Biochemist: What surface does this minibinder cover on its target, the transcriptional regulator MraZ from Phocaeicola vulgatus?

The target sequence is: MRFLGNSEAKTDAKGRVFLPAVFRKQLQAASQECLILRKDTYQDCLVLYPENVWNEQMNELRCKLNRWNSRHQMIFRQFVSDVEVITLDGNGRFLIPKRYLKLAKIQQDVRFIGLDDTIEIWSKEIADKPFITPEDFGKELEEIMGTNNNVEIE

The starting binder is: GDEEFERLYRQMDSEDRLIRRLAAQLYRMYELYPGDPAKQEIILRNMRLLVRAAAADARRRRRRQ

Backbone model:
Amino acid sequence: MRFLGNSEAKTDAKGRVFLPAVFRKQLQAASQECLILRKDTYQDCLVLYPENVWNEQMNELRCKLNRWNSRHQMIFRQFVSDVEVITLDGNGRFLIPKRYLKLAKIQQDVRFIGLDDTIEIWSKEIADKPFITPEDFGKELEEIMGTNNNVEIE
Amino acid sequence: GDEEFERLYRQMDSEDRLIRRLAAQLYRMYELYPGDPAKQEIILRNMRLLVRAAAADARRRRRRQ
């Protein structure tokens, strides 16, 4: 399942918003009805995970963490502690809780952005500005790949 | 060009979630610079790098991690 493209939408006064039809169709084709909503750790956006993608990611994280290590358990707990399970209503809308709207600095206008296996929700004002230049992206990518001769870190 | 970039993106079917998400970001960046061939060439070069990373990762996975 590969989400691609972007679409504008507006929240109503209660924080309800339509999921763009292109993404709804892809979720329907993959039989995914439940989504996990989470605030991104570093960026001022929200992330929607299909339930299967979220579960896979949690399993990967668990495999990298020692269950008996207290610091690892704090990392895992922090990563999963603030999520919201959402479902679409009959019209294809879902509710973004007000606390998440504040965290992502969303007033009314949003942009949904497909990012392979997840969908990001940005304030339209923030999303319409470039985040990083192609040059800087390339430098970061080369650093990740060029220095990836080290043993993988668990 | 546009056709090469699209082909490279379609070929990006890595099992590594980070690699796939980086490819999606490059696709979005490519769309942000319509009519800027210098920027588009840099983004295309970045996609070619990512394809090589995906191939290397696929070889590591076949060696039974």

Structural biologist: It covers the N-terminal segment, a strand leading into an acidic loop, and a largely hydrophobic patch around a C-terminal helix. All the structures and binding effects here are computed, not measured. The binder has 65 residues, so any higher number belongs to the target.

Biochemist: Binder Y9, in helix 1, lies against target R2 and L4, with a backbone hydrogen bond to R2. If the design acquires Y9→M, which way does binding move?

Structural biologist: Upward, by prediction, making this candidate the incumbent. M9 keeps the L4 contact and the bond, while binder R21 gains hydrogen bonds to T118 and the L115 backbone. Flexible methionine may let the helices settle differently, although binder R17 loses its salt bridges to target E56 and E60.

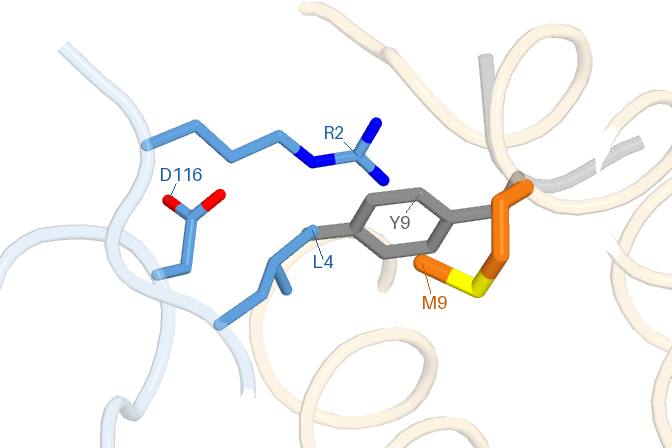
Y9→M is shown with the old side chain gray, the new one orange, and target R2, L4 and D116 blue. Each close-up shows one of several predicted models, with close polar atoms joined by dashes; the discussion ignores those that don't recur across predictions.

Biochemist: Binder Y27, in helix 2, rests on target L4 and G5. What is the expected outcome of Y27→F?

Structural biologist: Likely comparable to the incumbent, which stays. Phenylalanine covers the same residues, suggesting that the hydroxyl adds little.

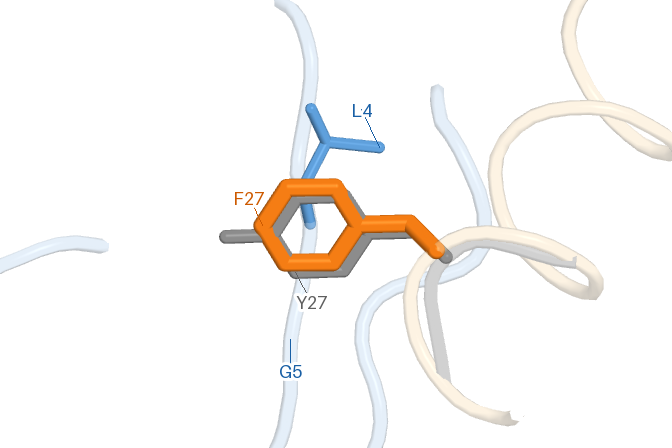
Y27→F is shown beside target L4 and G5.

Biochemist: Binder loop residue D16 has no lasting contact, while R28 in helix 2 touches I113 and hydrogen-bonds to the A127 backbone. Could D16→S/R28→Y boost affinity?

Structural biologist: Yes, a boost is predicted, and both carry forward. Y28 spreads across target N6, R111, I113 and F131 and hydrogen-bonds to R111. S16 remains unengaged, so the ring's broader fit is the likelier cause, though neither substitution is isolated.

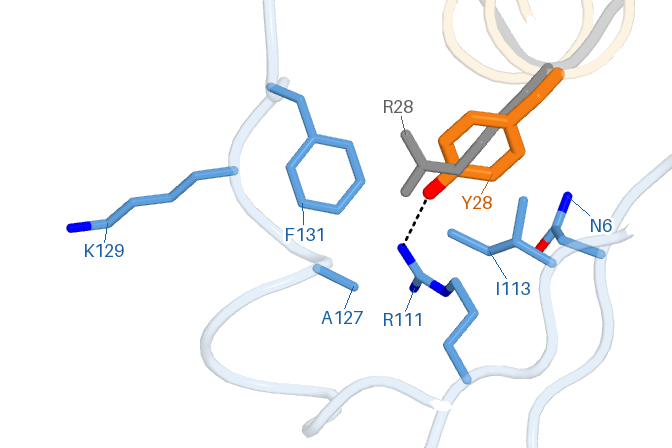
R28→Y appears among target N6, R111, I113 and F131.

Biochemist: Binder E31 in helix 2 hydrogen-bonds to target N6, and binder A53 in helix 3 meets M145. What would you expect from E31→D/A53→V?

Structural biologist: Expect roughly unchanged binding, so neither is kept. The shorter D31 hardly reaches N6, while V53 still meets M145. Binder Y28 trades its hydrogen bond to R111 for one to the A127 backbone, so small effects may cancel.

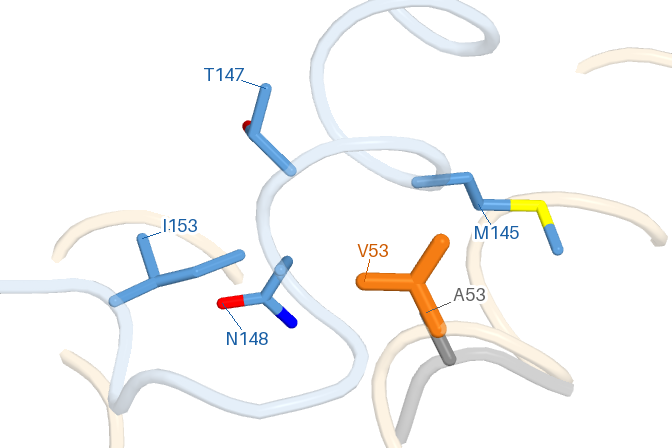
A53→V is drawn with target M145, T147 and N148.

Biochemist: Binder R17, early in helix 2, forms a salt bridge with D117. Suppose the incumbent acquires R17→Y: where does binding go?

Structural biologist: Downward in the prediction, so R17 stays. Tyrosine leans against D117 but offers no positive charge, which this acidic loop probably favors.

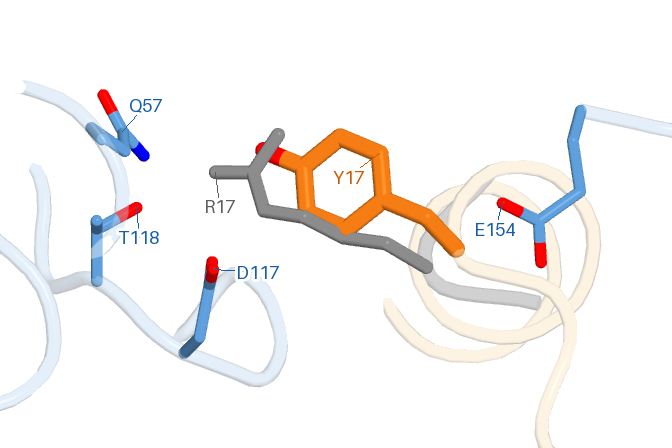
R17→Y is shown near target Q57, D117 and T118.

Biochemist: Binder A24 in helix 2 sits against L115 and D116, and N46 in helix 3 hydrogen-bonds to the P134 backbone. How should A24→L/N46→T compare with the incumbent?

Structural biologist: Predicted binding is greatly impaired, and the candidate is dropped. L24 additionally reaches target L4, which binder M9 no longer contacts. T46 loses the hydrogen bond and only grazes G138 and L141. Crowding at 24, the lost bond, or both could be responsible.

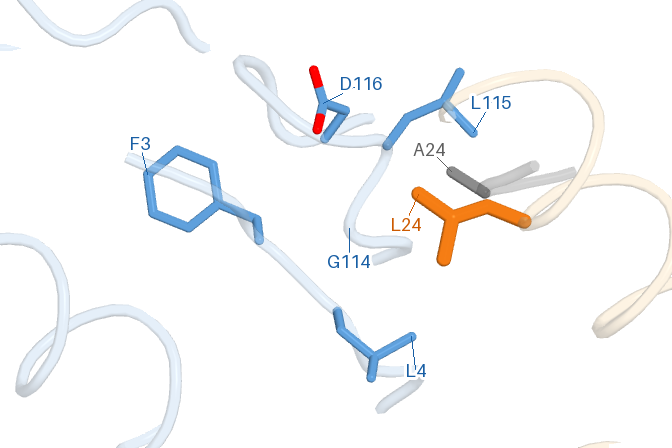
A24→L appears with target L4, L115 and D116.

Biochemist: Binder M9 contacts target L4, and binder L49 in helix 3 lies along L141 and E142. Could M9→W/L49→H strengthen binding?

Structural biologist: No, it is predicted to weaken binding, and neither is kept. W9 touches target R2 and L4, and H49 retains leucine's partners. Histidine may be too polar beside L141, or tryptophan too bulky, but the contacts don't settle it.

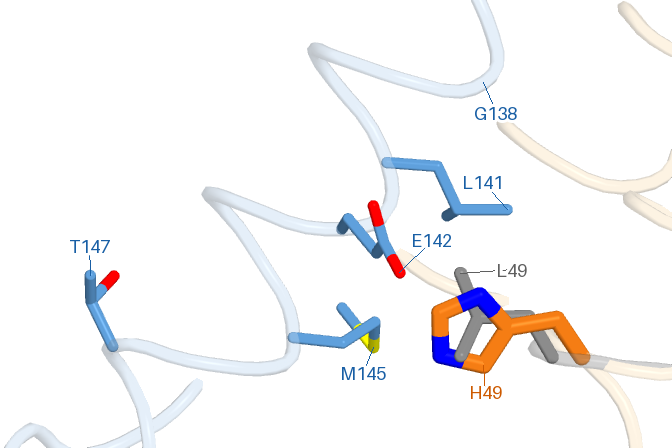
L49→H is drawn beside target L141, E142 and M145.

Biochemist: Binder A24 adjoins L115 and D116, Y28 covers the patch around I113, and I43 in helix 3 touches P134. What do you expect of A24→D/Y28→V/I43→M?

Structural biologist: Expect much weaker binding; the incumbent stands. The binder cannot be placed reliably, so its new contacts are unknown. Aspartate beside D116 could be repelled, and valine would give up the ring's reach, but those are chemical inferences.

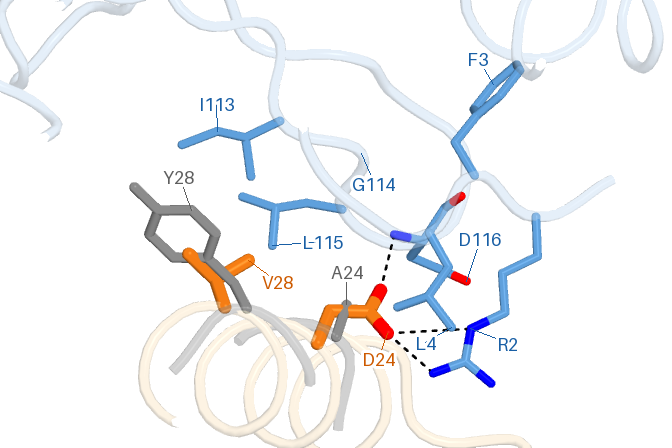
A24→D/Y28→V is shown with target I113, L115 and D116.

Biochemist: Binder R20 in helix 2 forms a salt bridge with D116, and I42 in helix 3 rests against P134 and E135. With R20→Y/I42→W, which direction would binding take?

Structural biologist: Steeply downward, as modelled, so both are discarded. Y20 touches target R2 and D116 without the salt bridge, and W42 keeps E135 but loses P134. Lost charge pairing and a poorer fit against the proline may both contribute.

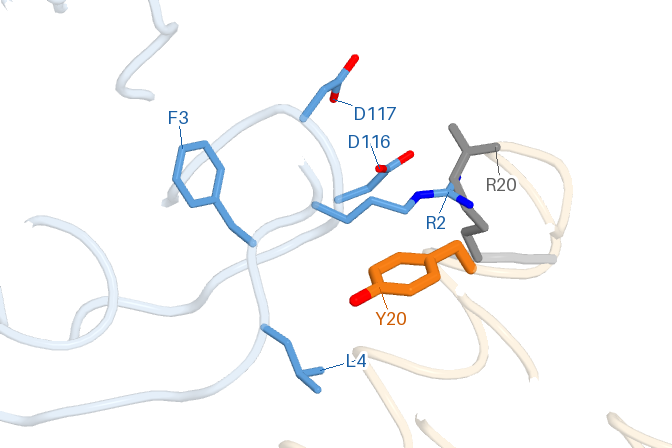
R20→Y appears near target R2, D116 and D117.

Biochemist: Binder M29, in helix 2, nestles against I132, P134 and F137. What is the forecast for M29→Q?

Structural biologist: Predicted binding improves, and this becomes the incumbent. Glutamine keeps the P134 and F137 contacts and hydrogen-bonds to the I132 backbone. Its amide probably satisfies an exposed backbone group while preserving much of methionine's reach.

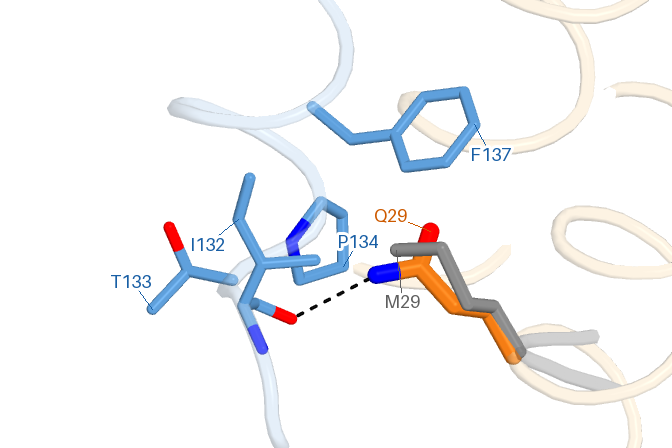
M29→Q is drawn with target I132, P134 and F137.

Biochemist: Binder M12, in helix 1, only brushes target R2. Could M12→F raise affinity?

Structural biologist: No, computed binding stays level, and M12 remains. Phenylalanine also just skims R2, so this position seems too peripheral for a ring to help.

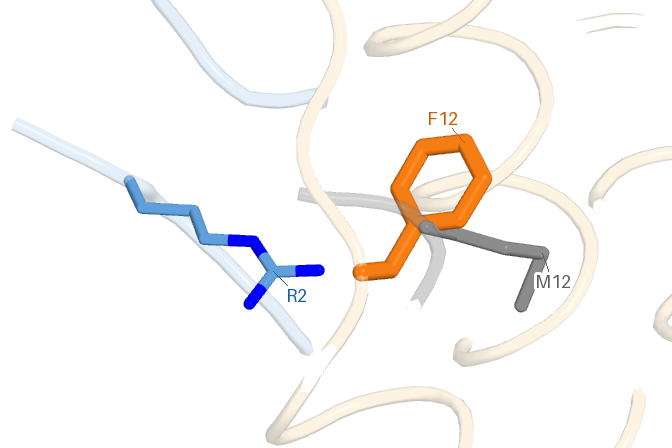
M12→F is shown beside target R2.

Biochemist: Binder loop residue D13 grazes target R2, while binder Q25 and L26 in helix 2 both contact F137. What would D13→Q/Q25→M/L26→A do?

Structural biologist: Expect about the same binding, so none is adopted. Q13 has no persistent partner, M25 keeps F137, and A26 scarcely reaches it. Binder L22 now meets F137, perhaps compensating for the shortened side chain.

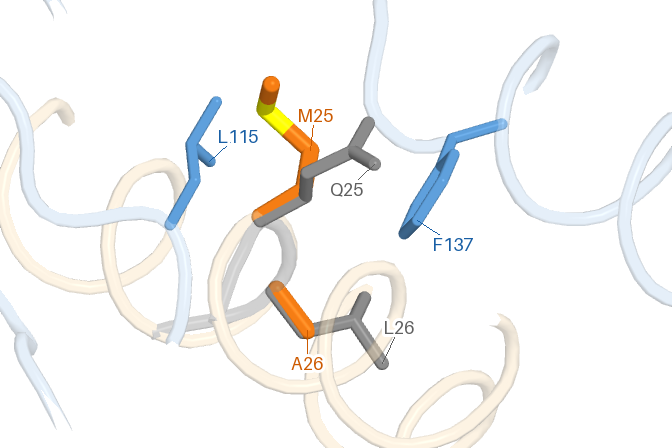
Q25→M/L26→A appears with target L115 and F137.

Biochemist: Binder L49 still lies along L141 and E142. If the incumbent takes on L49→I, where does binding move?

Structural biologist: Probably nowhere; the prediction is flat and L49 stays. Isoleucine meets the same partners, and its similar size and hydrophobicity apparently serve equally well.

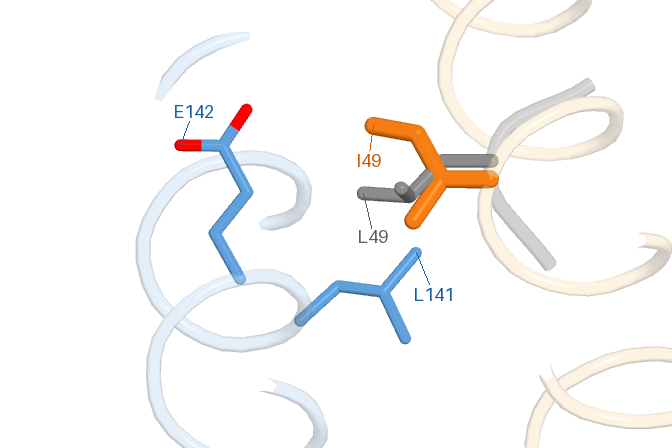
L49→I is drawn beside target L141 and E142.

Biochemist: In binder helix 2, I19 has no regular partner, L26 contacts F137, and L32 just brushes R111. What outcome is expected for I19→L/L26→A/L32→F?

Structural biologist: Improved binding is predicted, and all three enter the incumbent. F32 lies across D128, K129 and P130, while L19 only skims M145 and A26 hardly meets F137. Binder L22 again picks up F137. A flat ring against the target's loop is a plausible source of the gain, but the three substitutions arrive together.

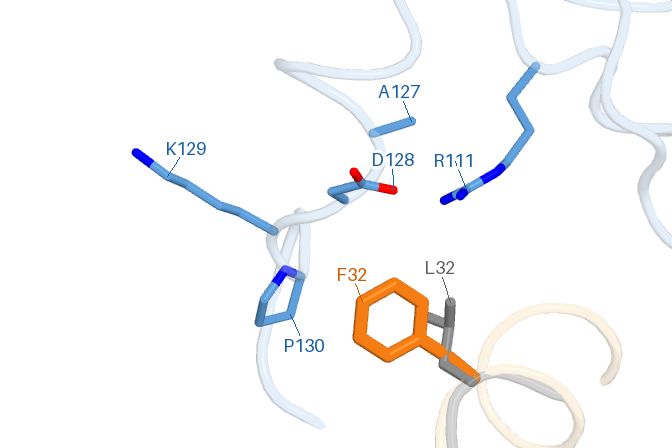
L32→F is shown with target R111, D128, K129 and P130.

Biochemist: Binder L50, in helix 3, leans on L141. Could L50→E tighten binding?

Structural biologist: No, modelled binding falls, so L50 stays. E50 still touches L141, but binder L22 loses F137 and L141, and binder Q29 loses P134. A carboxylate probably unsettles this hydrophobic patch, where shedding its water would be costly.

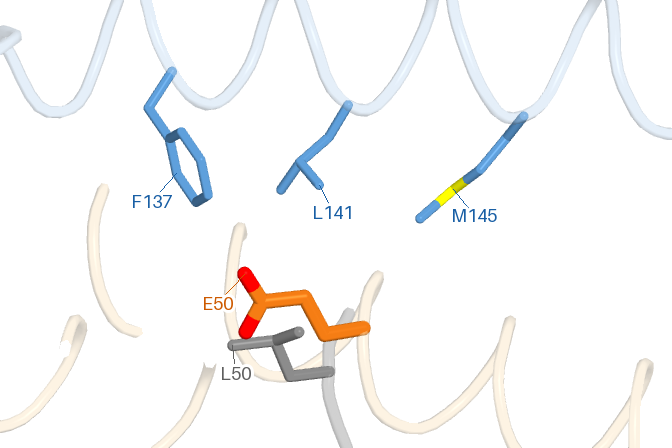
L50→E appears among target F137, L141 and M145.

Biochemist: Binder Q25 rests against F137. What would you expect from Q25→M alone?

Structural biologist: Expect little change in binding; Q25 is retained. Methionine makes the same contact, suggesting that reaching the ring matters more here than polarity.

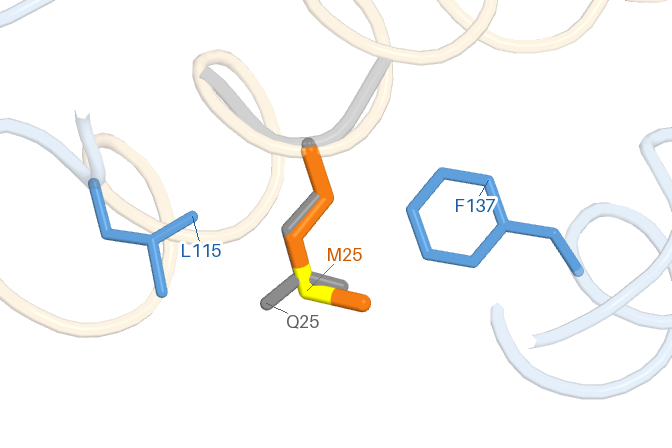
Q25→M is drawn near target L115 and F137.

Biochemist: Binder E31 hydrogen-bonds to target N6, and binder I43 touches P134. Which way would E31→T/I43→L send binding?

Structural biologist: Downward, by prediction, and neither carries forward. T31 keeps a hydrogen bond to N6 and L43 still touches P134, so the contacts don't explain the decline.

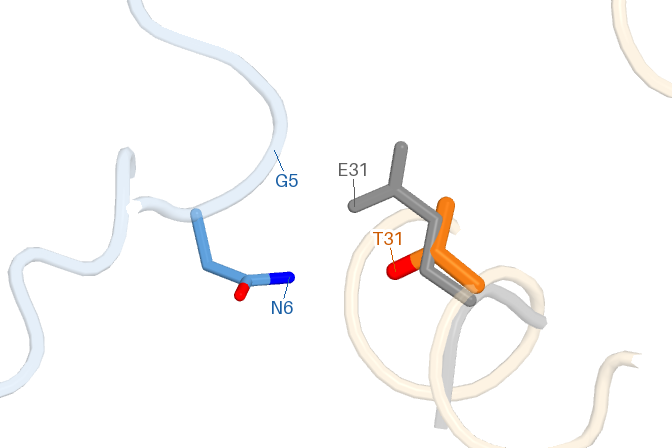
E31→T is shown beside target G5 and N6.

Biochemist: Binder Y27 covers target L4 and G5, while binder K39 in helix 3 touches P134 and forms a salt bridge with E135. How should Y27→K/K39→L compare?

Structural biologist: Binding is expected to be impaired, so the incumbent holds. K27 keeps L4 but loses G5, and L39 only grazes P134 and E135. Losing the ring, the salt bridge, or both could account for it.

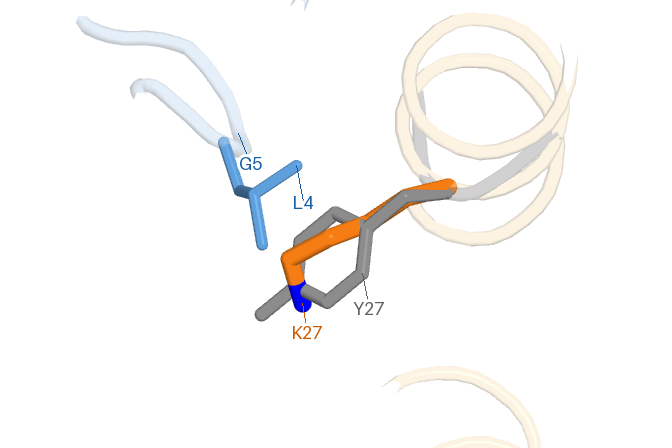
Y27→K appears with target L4 and G5.

Biochemist: Which design comes out best overall?

Structural biologist: The one carrying Y9→M/D16→S/I19→L/L26→A/R28→Y/M29→Q/L32→F. It is predicted to bind far better than the starting design, with a confidently modelled interface.

Its sequence is: GDEEFERLMRQMDSESRLLRRLAAQAYYQYEFYPGDPAKQEIILRNMRLLVRAAAADARRRRRRQ

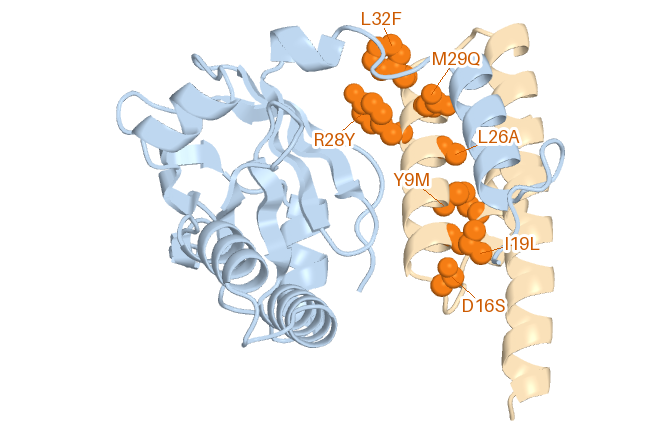
The whole complex shows the target in pale blue and the binder in pale orange, with side chains that differ from the start as orange spheres.

Biochemist: So what does this target want from a binder?

Structural biologist: The predictions favor an interface carried mainly by binder helix 2. Arginines at 17, 20 and 21 pair with the acidic D116 and D117, with a small alanine close by at 24. Aromatic rings at 27, 28 and 32 cover target L4 and G5, the I113 patch, and the loop around P130, respectively. Glutamine at 29 bonds to the target's backbone. On either side, methionine at binder position 9 meets target L4, while helix 3 supplies K39 for E135, isoleucines at 42 and 43 for P134, N46 for that proline's backbone, and a hydrophobic residue at 50 for L141.

Binder positions 12, 25 and 49 each tolerate a hydrophobic alternative without gaining from it. The predictions argue against replacing the positive charge at 17 with a ring or putting an acid at 50. With less certainty, because those substitutions come in combinations, they also disfavor bulk or negative charge at 24, losing the rings at 27 and 28, and giving up the salt bridges at 20 and 39.